# Nanobody variants against a Pseudomonas LprI-like protein

The starting design was a 120-residue nanobody, modelled against the lysozyme inhibitor LprI-like N-terminal domain-containing protein from Pseudomonas. None of these binders was made or assayed, and all structures and binding effects are predictions.

Target sequence: MKPMKGSIAVGITALALTGNIAHADRGREEAQQMALHHFQATLENRYQHCMKAAKTTWDSDHCLALKRDSVNDAVEWMYQVKLAQAQIDLKYKRPAESDKVPEMLQQSQALWKQYTDAECQGLFEQYISGTIRTGISIDCQYRLAVQRLAVLQQW

Starting nanobody: EVQLLESGGGEVQPGGSLRLSCAASGFTLSDYWMSWYRQAPGKQREWVSVIFRSGSAIYAESVKGRFTISRDNAKNTLYLQMSSLRAEDTAVYYCARPDDLMNLEGDQSWGQGTLVTVKP

A model of the two together, with the target as the first chain:
């Protein structure tokens, strides 16, 4: 039994069915912000429960890594949503509209990944002799991913 | 080869409940963020929910509070627990996995779907 292949763009475009995408951008943005706020609240609750059971630095780093991983997944997911929308907009673009948005979003995401890697590895190296070096790097990755998620919402 | 097989659909009364299953093979389900989508007759396919590798999830506003996405890593199976079902939930439901977490084109693998019918 073989899976069907299909673009994430087809499914993601349907997400805006509660409002008119072209002229309900404010309503769509508000719905997305509410969904992400709920996600972040749920994520923080899971993190706090993990930390209550943590007994070692390794345990607490692990709890933070789970939180970082979840936000990284959300960043990649939101990026794919925004890219899919930009590709659909390009397909149906009016003459006055830009044809560069998908390319610029792709470039922005690639540069963000490179920046995040360099920034957080730099902090790890700065604290190389300390036991907090791993936690510092994970926290760096988490904070930058939260910021990136907020930026991707504006696209 | 990657395979996704949805099951658990059927007919249900308004207010009823169903649990959909998506059996995965050819990959470890927990290594990917996984999604449910649905397609009502004559409509475009729409996103329902996503579960991330951490187990955290996001839901479409239309199903928030009524549907719960989950997974069983030992069975390599994704679930969608649906409650308080409404006529507008009638659709073919699909599970989906991204083809590559690093794939900037955003392609996904889909199952063949399972039909949920909520009777008027």
């Amino acid at each position: 039994m073989k899976p069907m292949k299909g673009s994430i763009a087809v499914g993601i475009t349907a997400l805006a069915l509660t409002g008119n995408i072209a002229h309900a951008d404010r309503g769509r943005e508000e719905a997305q912000q509410m969904a992400l706020h709920h996600f972040q609240a749920t994520l923080e609750n899971r993190y706090q429960h993990c930390m209550k059971a943590a007994k070692t630095t390794w345990d607490s780093d692990h709890c933070l890594a789970l939180k970082r991983d979840s936000v990284n997944d959300a960043v990649e997911w939101m990026y794919q949503v925004k890219l899919a929308q930009a590709q659909i907009d390009l397909k149906y673009k009016r003459p006055a509209e830009s044809d560069k948005v998908p390319e610029m979003l792709q470039q922005s995401q690639a540069l963000w990944k490179q920046y995040t890697d360099a920034e957080c590895q730099g902090l790890f190296e700065q604290y190389i002799s300390g036991t907090i070096r791993t936690g510092i790097s994970i926290d760096c990755q988490y904070r930058l991913a939260v910021q990136r998620l907020a930026v991707l919402q504006q696209w | 080869e990657v395979q996704l097989l949805e099951s658990g659909g059927g007919e249900v009364q308004p207010g009823g409940s169903l649990r959909l299953s998506c059996a995965a093979s050819g990959f470890t389900l927990s290594d990917y963020w996984m999604s449910w989508y649905r397609q009502a007759p004559g409509k475009q396919r729409e996103w329902v929910s996503v579960i991330f590798r951490s187990g955290s999830a996001i839901y479409a506003e239309s199903v928030k509070g009524r549907f719960t996405i989950s997974r069983d890593n030992a069975k390599n199976t994704l679930y969608l627990q649906m409650s308080s079902l409404r006529a507008e939930d009638t659709a073919v439901y699909y599970c989906a996995r991204p083809d590559d977490l690093m794939n900037l084109e955003g392609d996904q693998s889909w199952g063949q779907g399972t039909l949920v019918t909520v009777k008027p």

Residues are numbered sequentially along each chain, without an antibody scheme. The nanobody gathered Trp33 of CDR1, framework Trp47, and Val50, Phe52 and Ile58 of CDR2 around Trp77, on a helix of the target. Beside this cluster, binder Arg53 formed a salt bridge with target Asp73, while binder Ser54 and Ser56 hydrogen-bonded to target Ser70. The end of CDR3 and the adjoining Trp110 lay along the target's N-terminal segment, backbone against backbone. This design served as the current lead until a variant outranked it.

1. Val50Phe, in CDR2, was predicted to impair binding severely. Valine had rested against target Trp77, and with phenylalanine the nanobody had no reliable placement. Both side chains are hydrophobic, so the likely difficulty was fitting a ring into a space suited to a small, branched residue.

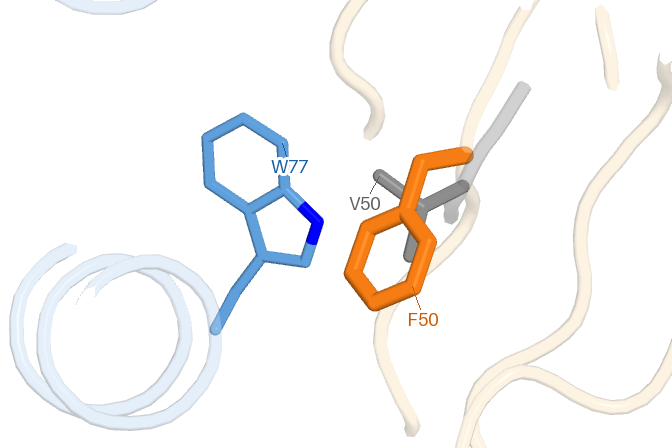
Val50Phe is shown beside target Trp77, with the old side chain in gray, the new one in orange and the target in blue. The close-ups each come from a single predicted structure, whose polar contacts are dashed; the text counts only contacts that most of the models share.

2. The CDR3 replacement Gln108Leu ranked worse than the current lead. Glutamine had touched target Ile8 and shared a backbone hydrogen bond with target Gly6. Leucine could in principle have done both, but the variant's position was uncertain, and the contacts left the decline unexplained.

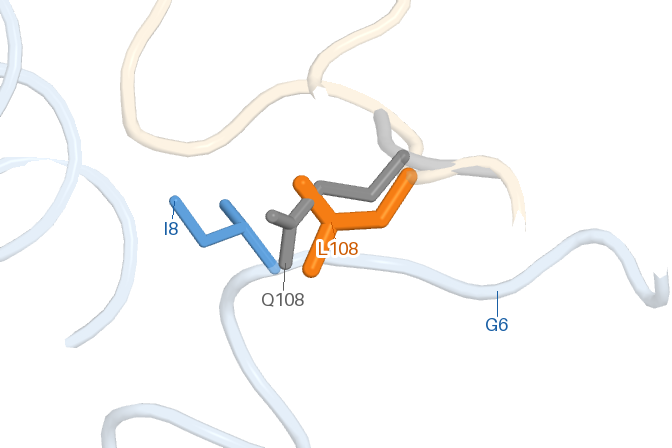
Gln108Leu is overlaid on the earlier pose, with target Gly6 and Ile8.

3. With Ile58Tyr, in CDR2, the design came out far behind in the prediction. Isoleucine had nestled against the rings of target Phe39 and Trp77, whereas tyrosine gave no well-defined complex. A longer, rigid side chain tipped with a hydroxyl may have been hard to accommodate against that aromatic surface.

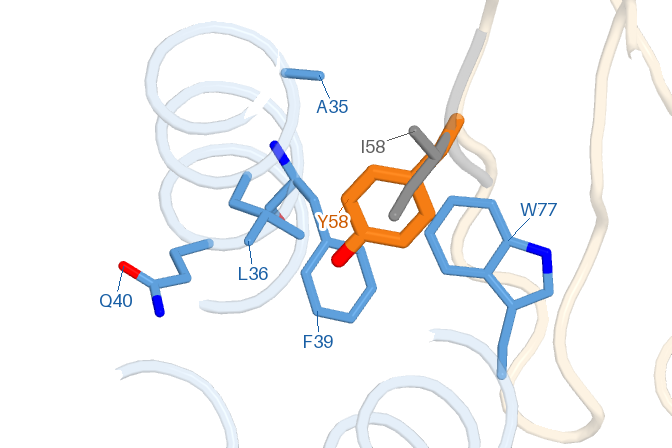
Ile58Tyr is laid onto the earlier pose, near target Leu36, Phe39 and Trp77.

4. Phe52Val, also in CDR2, was predicted to destabilize the complex greatly. The phenyl ring had spanned target Phe39, Asp73, Ala74 and Trp77, and no dependable arrangement emerged with valine. Although still hydrophobic, valine branches close to the backbone and probably lacked the reach to cover this patch.

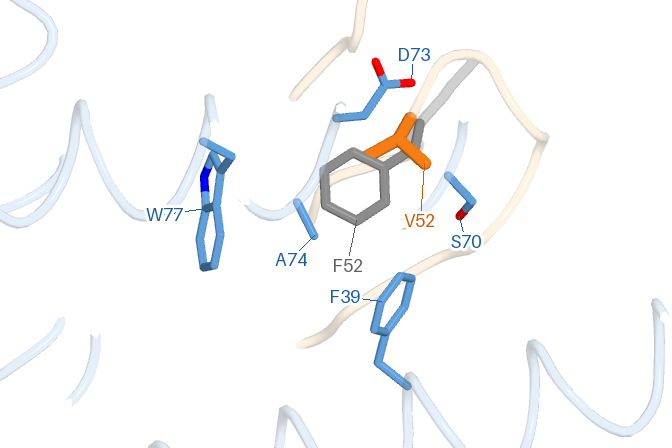
Phe52Val is superimposed on the earlier pose, among target Phe39, Asp73, Ala74 and Trp77.

5. At the same position, Phe52Asn ranked far worse than the current lead. The ring's packing against target Phe39, Ala74 and Trp77 gave way to a model too uncertain to assign contacts. Burying an amide is costly unless it finds hydrogen-bond partners, which this largely nonpolar patch may not have supplied.

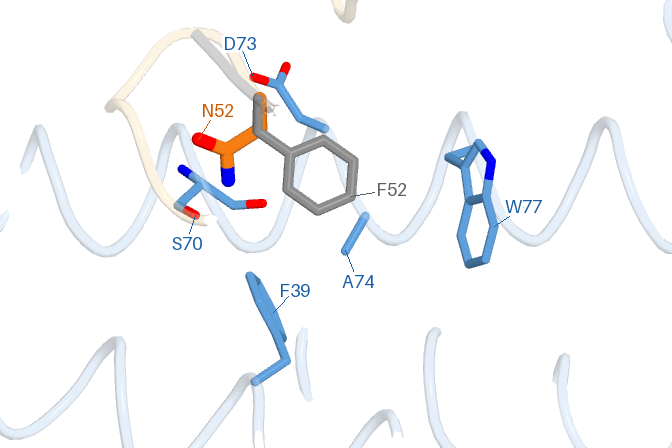
Phe52Asn is placed on the earlier pose, with target Phe39, Asp73, Ala74 and Trp77.

6. Phe52Leu was predicted to improve binding, and this variant became the current lead. Leucine kept the contacts with target Phe39, Asp73, Ala74 and Trp77. Elsewhere, binder Trp33 gained a hydrogen bond to target Asp73, binder Tyr37 gained one to the backbone of target Ile8, and binder Trp47 met target Ile12, although binder Ser54 lost its bond to target Ser70. Longer than valine and less bulky than phenylalanine, leucine plausibly covered the hydrophobic patch while letting its neighbours settle.

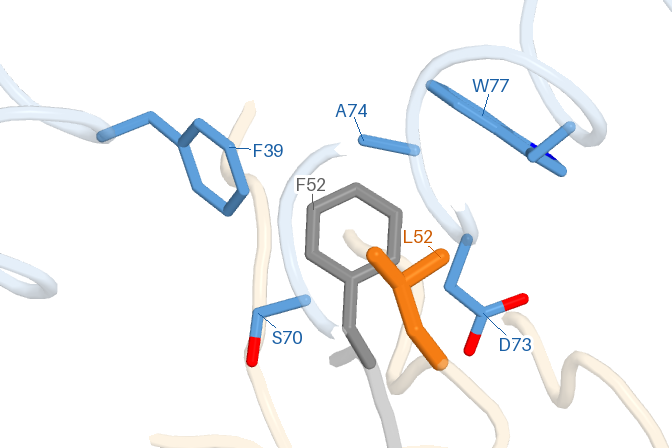
Phe52Leu is shown among target Phe39, Ser70, Asp73, Ala74 and Trp77.

7. Glu105Leu, made in CDR3 with Leu52 now in place, was predicted to be strongly deleterious. The glutamate's backbone had hydrogen-bonded to target Gln87, and the variant could not be positioned with confidence. A backbone bond does not itself require glutamate, so exchanging charge for a hydrophobic group may have acted through the loop's shape.

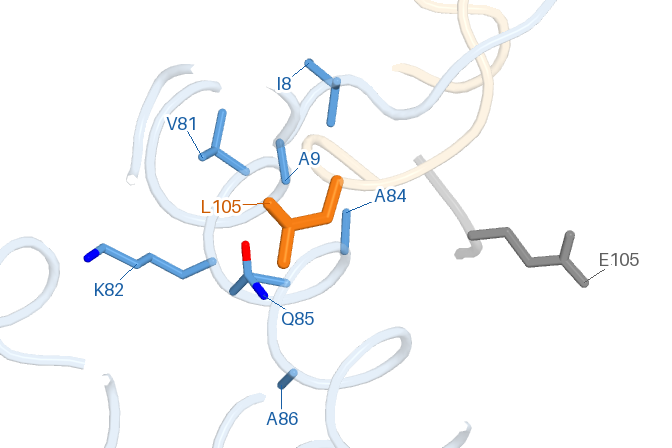
Glu105Leu is overlaid on the earlier pose, near target Ile8, Val81, Ala84 and Gln85.

8. Ser54Thr, in CDR2, came out far behind in the prediction. Serine had sat against target Ser70, with its backbone bonded to target Asp73. Threonine retains the hydroxyl and adds only a methyl group, yet it left the binding geometry unresolved. Perhaps this part of the loop had no room for a branch.

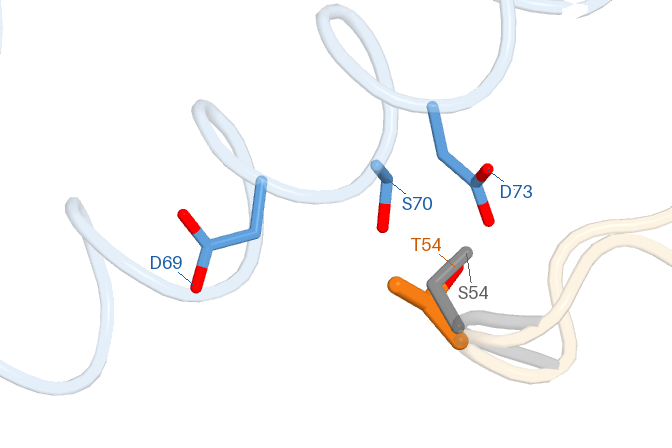
Ser54Thr is laid onto the earlier pose, beside target Asp69, Ser70 and Asp73.

9. The CDR3 variant Asp107Val ranked far worse than the current lead. Aspartate had only grazed target Gly6 and Ser7, but with valine no convincing complex was modelled. Such faint contacts did not account for so large an effect, which may have arisen within the loop itself.

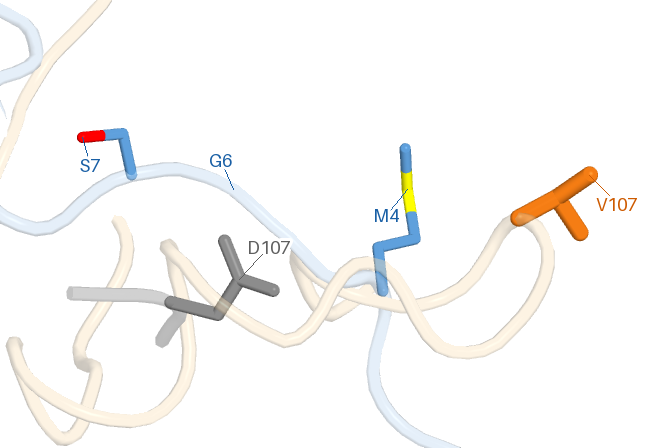
Asp107Val is superimposed on the earlier pose, with target Met4, Gly6 and Ser7.

10. In CDR1, Trp33Tyr was predicted to impair binding sharply. Tryptophan had lain against target Glu76, Trp77 and Gln80 while hydrogen-bonding to target Asp73, and the tyrosine variant had no secure placement. Tyrosine is also aromatic and can donate a hydrogen bond, but its smaller ring and differently placed donor probably could not fill both roles at once.

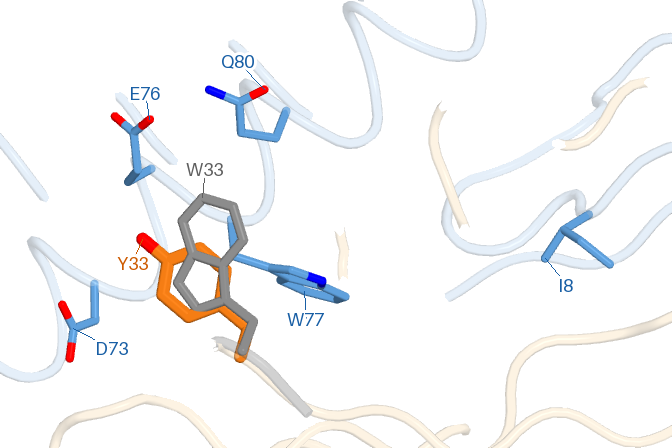
Trp33Tyr is shown with target Asp73, Glu76, Trp77 and Gln80.

11. Leu52Tyr, back in CDR2, was predicted to be highly deleterious. Leucine had fitted against target Phe39, Asp73, Ala74 and Trp77, whereas tyrosine's contacts could not be established. Since phenylalanine had been accommodated here in the starting design, the extra hydroxyl, adding length and polarity to an already bulky ring, was a plausible cause.

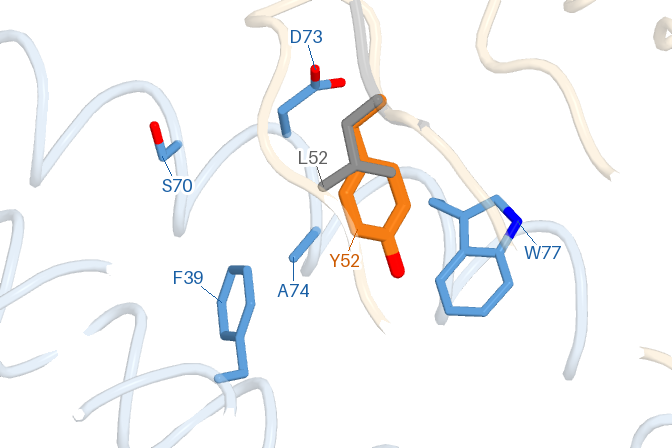
Leu52Tyr is placed on the earlier pose, among target Phe39, Asp73, Ala74 and Trp77.

12. Trp33Gln put the design far behind in the prediction. In place of tryptophan's bond to target Asp73 and its packing along that helix, there was no trustworthy interface. Glutamine can donate a hydrogen bond but has no broad aromatic face. Together with the tyrosine result, this suggested that the size and shape of the indole mattered.

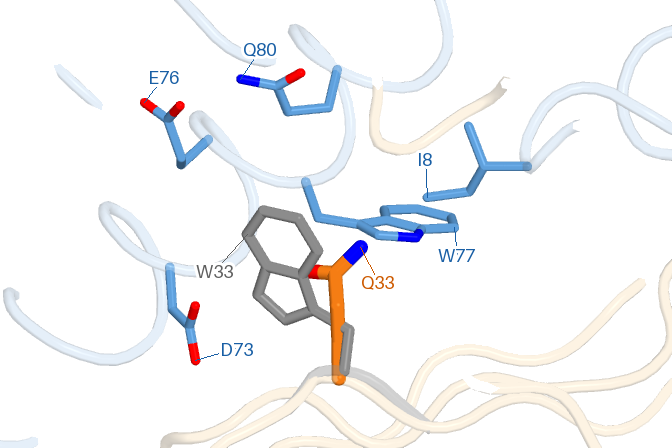
Trp33Gln is overlaid on the earlier pose, with target Asp73, Glu76, Trp77 and Gln80.

13. Met102Asn, in CDR3, was predicted to stabilize the complex greatly, and it joined Leu52 in the current lead. Both methionine and asparagine merely brushed target Gln80, but the nanobody shifted. Binder Trp47 now met target Met34, while binder Tyr59 paired its backbone with that of target Ala35 and leaned on target His38. The hydrogen bonds from binder Tyr37 and Gly106 to target Ile8 disappeared, as did that from binder Gln108 to target Gly6. Local contacts did not explain the gain; a shorter, polar residue may have favored a loop shape that seated the whole nanobody differently.

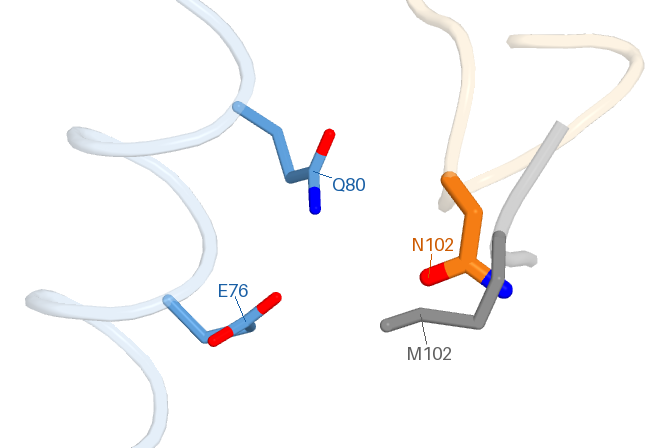
Met102Asn is shown near target Glu76 and Gln80.

14. Next door in CDR3, Leu101Pro ranked far worse than the current lead. Leucine had scarcely reached target Gln80, proline made no lasting contact, and the nanobody moved on the target. Proline restricts the backbone and removes an amide hydrogen, so a distorted loop seemed a likelier cause than lost packing.

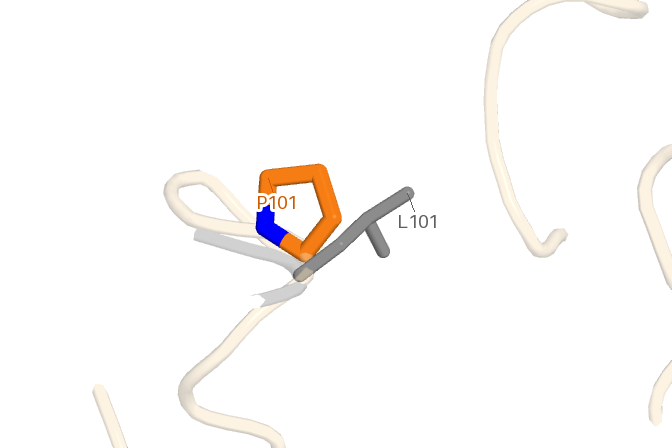
Leu101Pro is shown with no target residue near enough to be drawn.

15. The CDR2 replacement Tyr59Asn was predicted to be roughly neutral and was not carried forward. Asparagine preserved the backbone pairing with target Ala35 but gave up tyrosine's contact with target His38. Meanwhile, binder Ile58 picked up target Leu36, and binder Ser54 lost a hydrogen bond to target Asp73. Position 59 appeared to contribute mainly through its backbone, although the other changes may simply have offset each other.

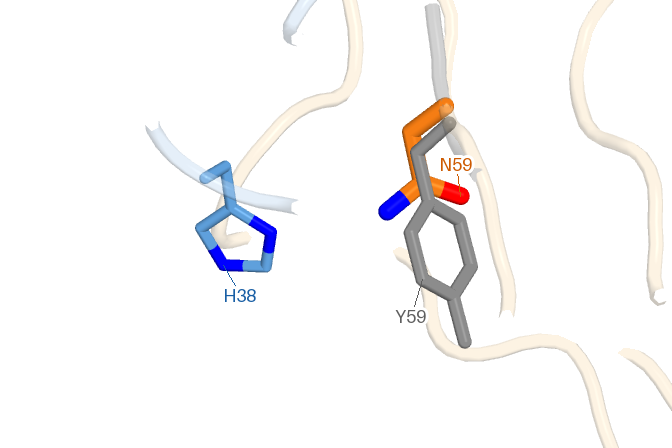
Tyr59Asn is shown beside target His38.

16. Leu104Tyr, in CDR3, was predicted to destabilize the complex markedly. Leucine had packed against target Gln80 and Val81, while tyrosine lay farther along, against target Leu83 and Gln87, in a shifted complex. Binder Glu105 also lost touch with target Ala84 and Ile88. The larger ring may have pushed the loop out of register with the helix.

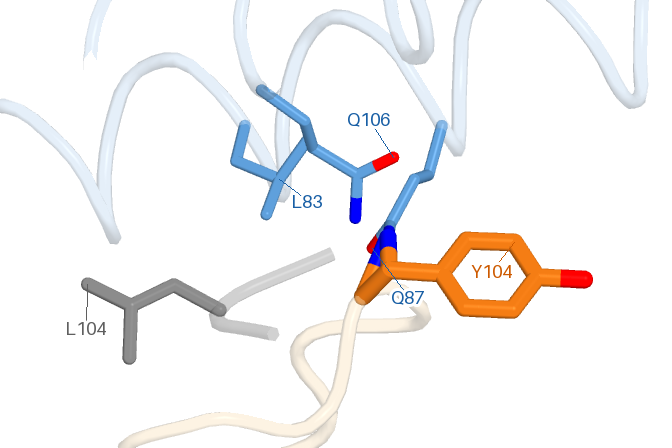
Leu104Tyr is shown with target Leu83, Gln87 and Gln106, with the old binder laid onto the new pose.

17. Ser109Asp, at the end of CDR3, came out far behind in the prediction. Serine had no persistent partner in the current lead, whereas aspartate lay against target Lys5 and formed a salt bridge with it. However, the nanobody moved, and packing was lost between binder Ser54 and target Asp73, and between binder Leu104 and target Gln80 and Val81. The new charge pair apparently did not repay the loss of those helical contacts.

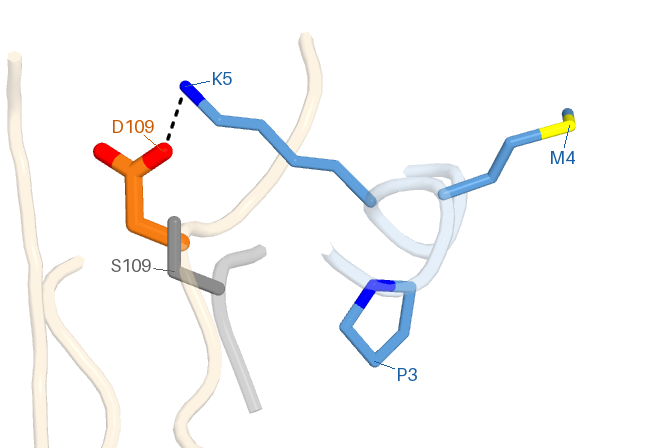
Ser109Asp is shown with target Pro3, Met4 and Lys5.

18. Asn102Ser, in CDR3, ranked about level with the current lead, which kept its asparagine. Serine likewise only skimmed target Gln80, while binder Gln108 regained its backbone bond with target Gly6 and binder Trp110 settled against that same glycine. The tie suggested that position 102 benefited from a small polar residue in place of methionine, with no particular need for an amide.

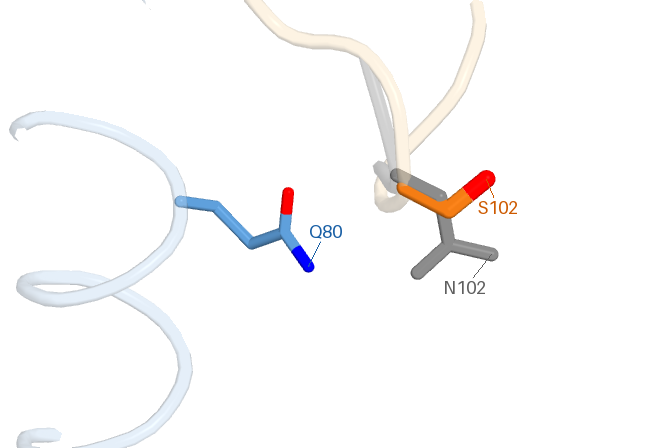
Asn102Ser is shown near target Gln80.

The best design overall carried Phe52Leu and Met102Asn. It ranked far better than the starting nanobody, and its interface was predicted with confidence.

Final nanobody: EVQLLESGGGEVQPGGSLRLSCAASGFTLSDYWMSWYRQAPGKQREWVSVILRSGSAIYAESVKGRFTISRDNAKNTLYLQMSSLRAEDTAVYYCARPDDLNNLEGDQSWGQGTLVTVKP

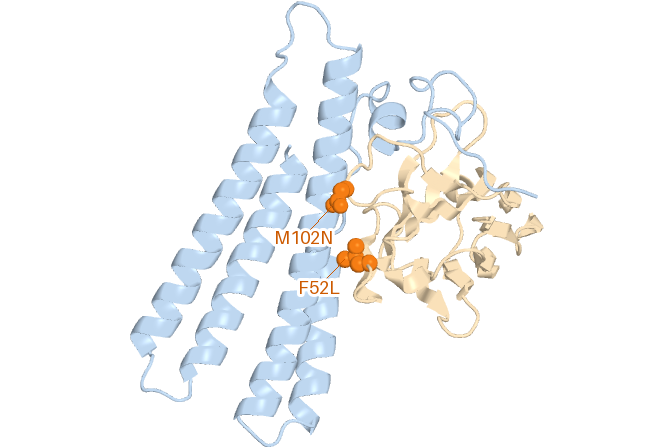
The whole final complex is shown with the target in pale blue, the binder in pale orange, and the Phe52Leu and Met102Asn side chains as orange spheres.

For this target, the predictions favored a closely fitted hydrophobic cluster around its Trp77 and Phe39. On the binder, that meant tryptophan at 33, compact valine at 50, leucine at 52 and isoleucine at 58, with the unvaried Trp47 alongside. Next to the cluster, binder Trp33, Arg53 and Ser54 made polar bonds to target Asp73, and binder Ser56 bonded to target Arg46 and Ser70. In CDR3, Leu104 and Glu105 covered the target helix from Gln80 to Ile88, while position 102 did best with asparagine or serine despite hardly touching the target. Binder residues 59 and 61 added backbone bonds to target Ala35 and Gln33, respectively, and position 59 accepted either tyrosine or asparagine.

The predictions argued against added bulk at binder positions 50, 54, 58 and 104, against valine, asparagine or tyrosine at 52, and against trading Trp33 for tyrosine or glutamine. In CDR3, they disfavored proline at 101, the hydrophobic replacements tried at 105, 107 and 108, and aspartate at 109. Overall, they favored preserving the fit on the target's helices over adding a salt bridge to its N-terminal segment.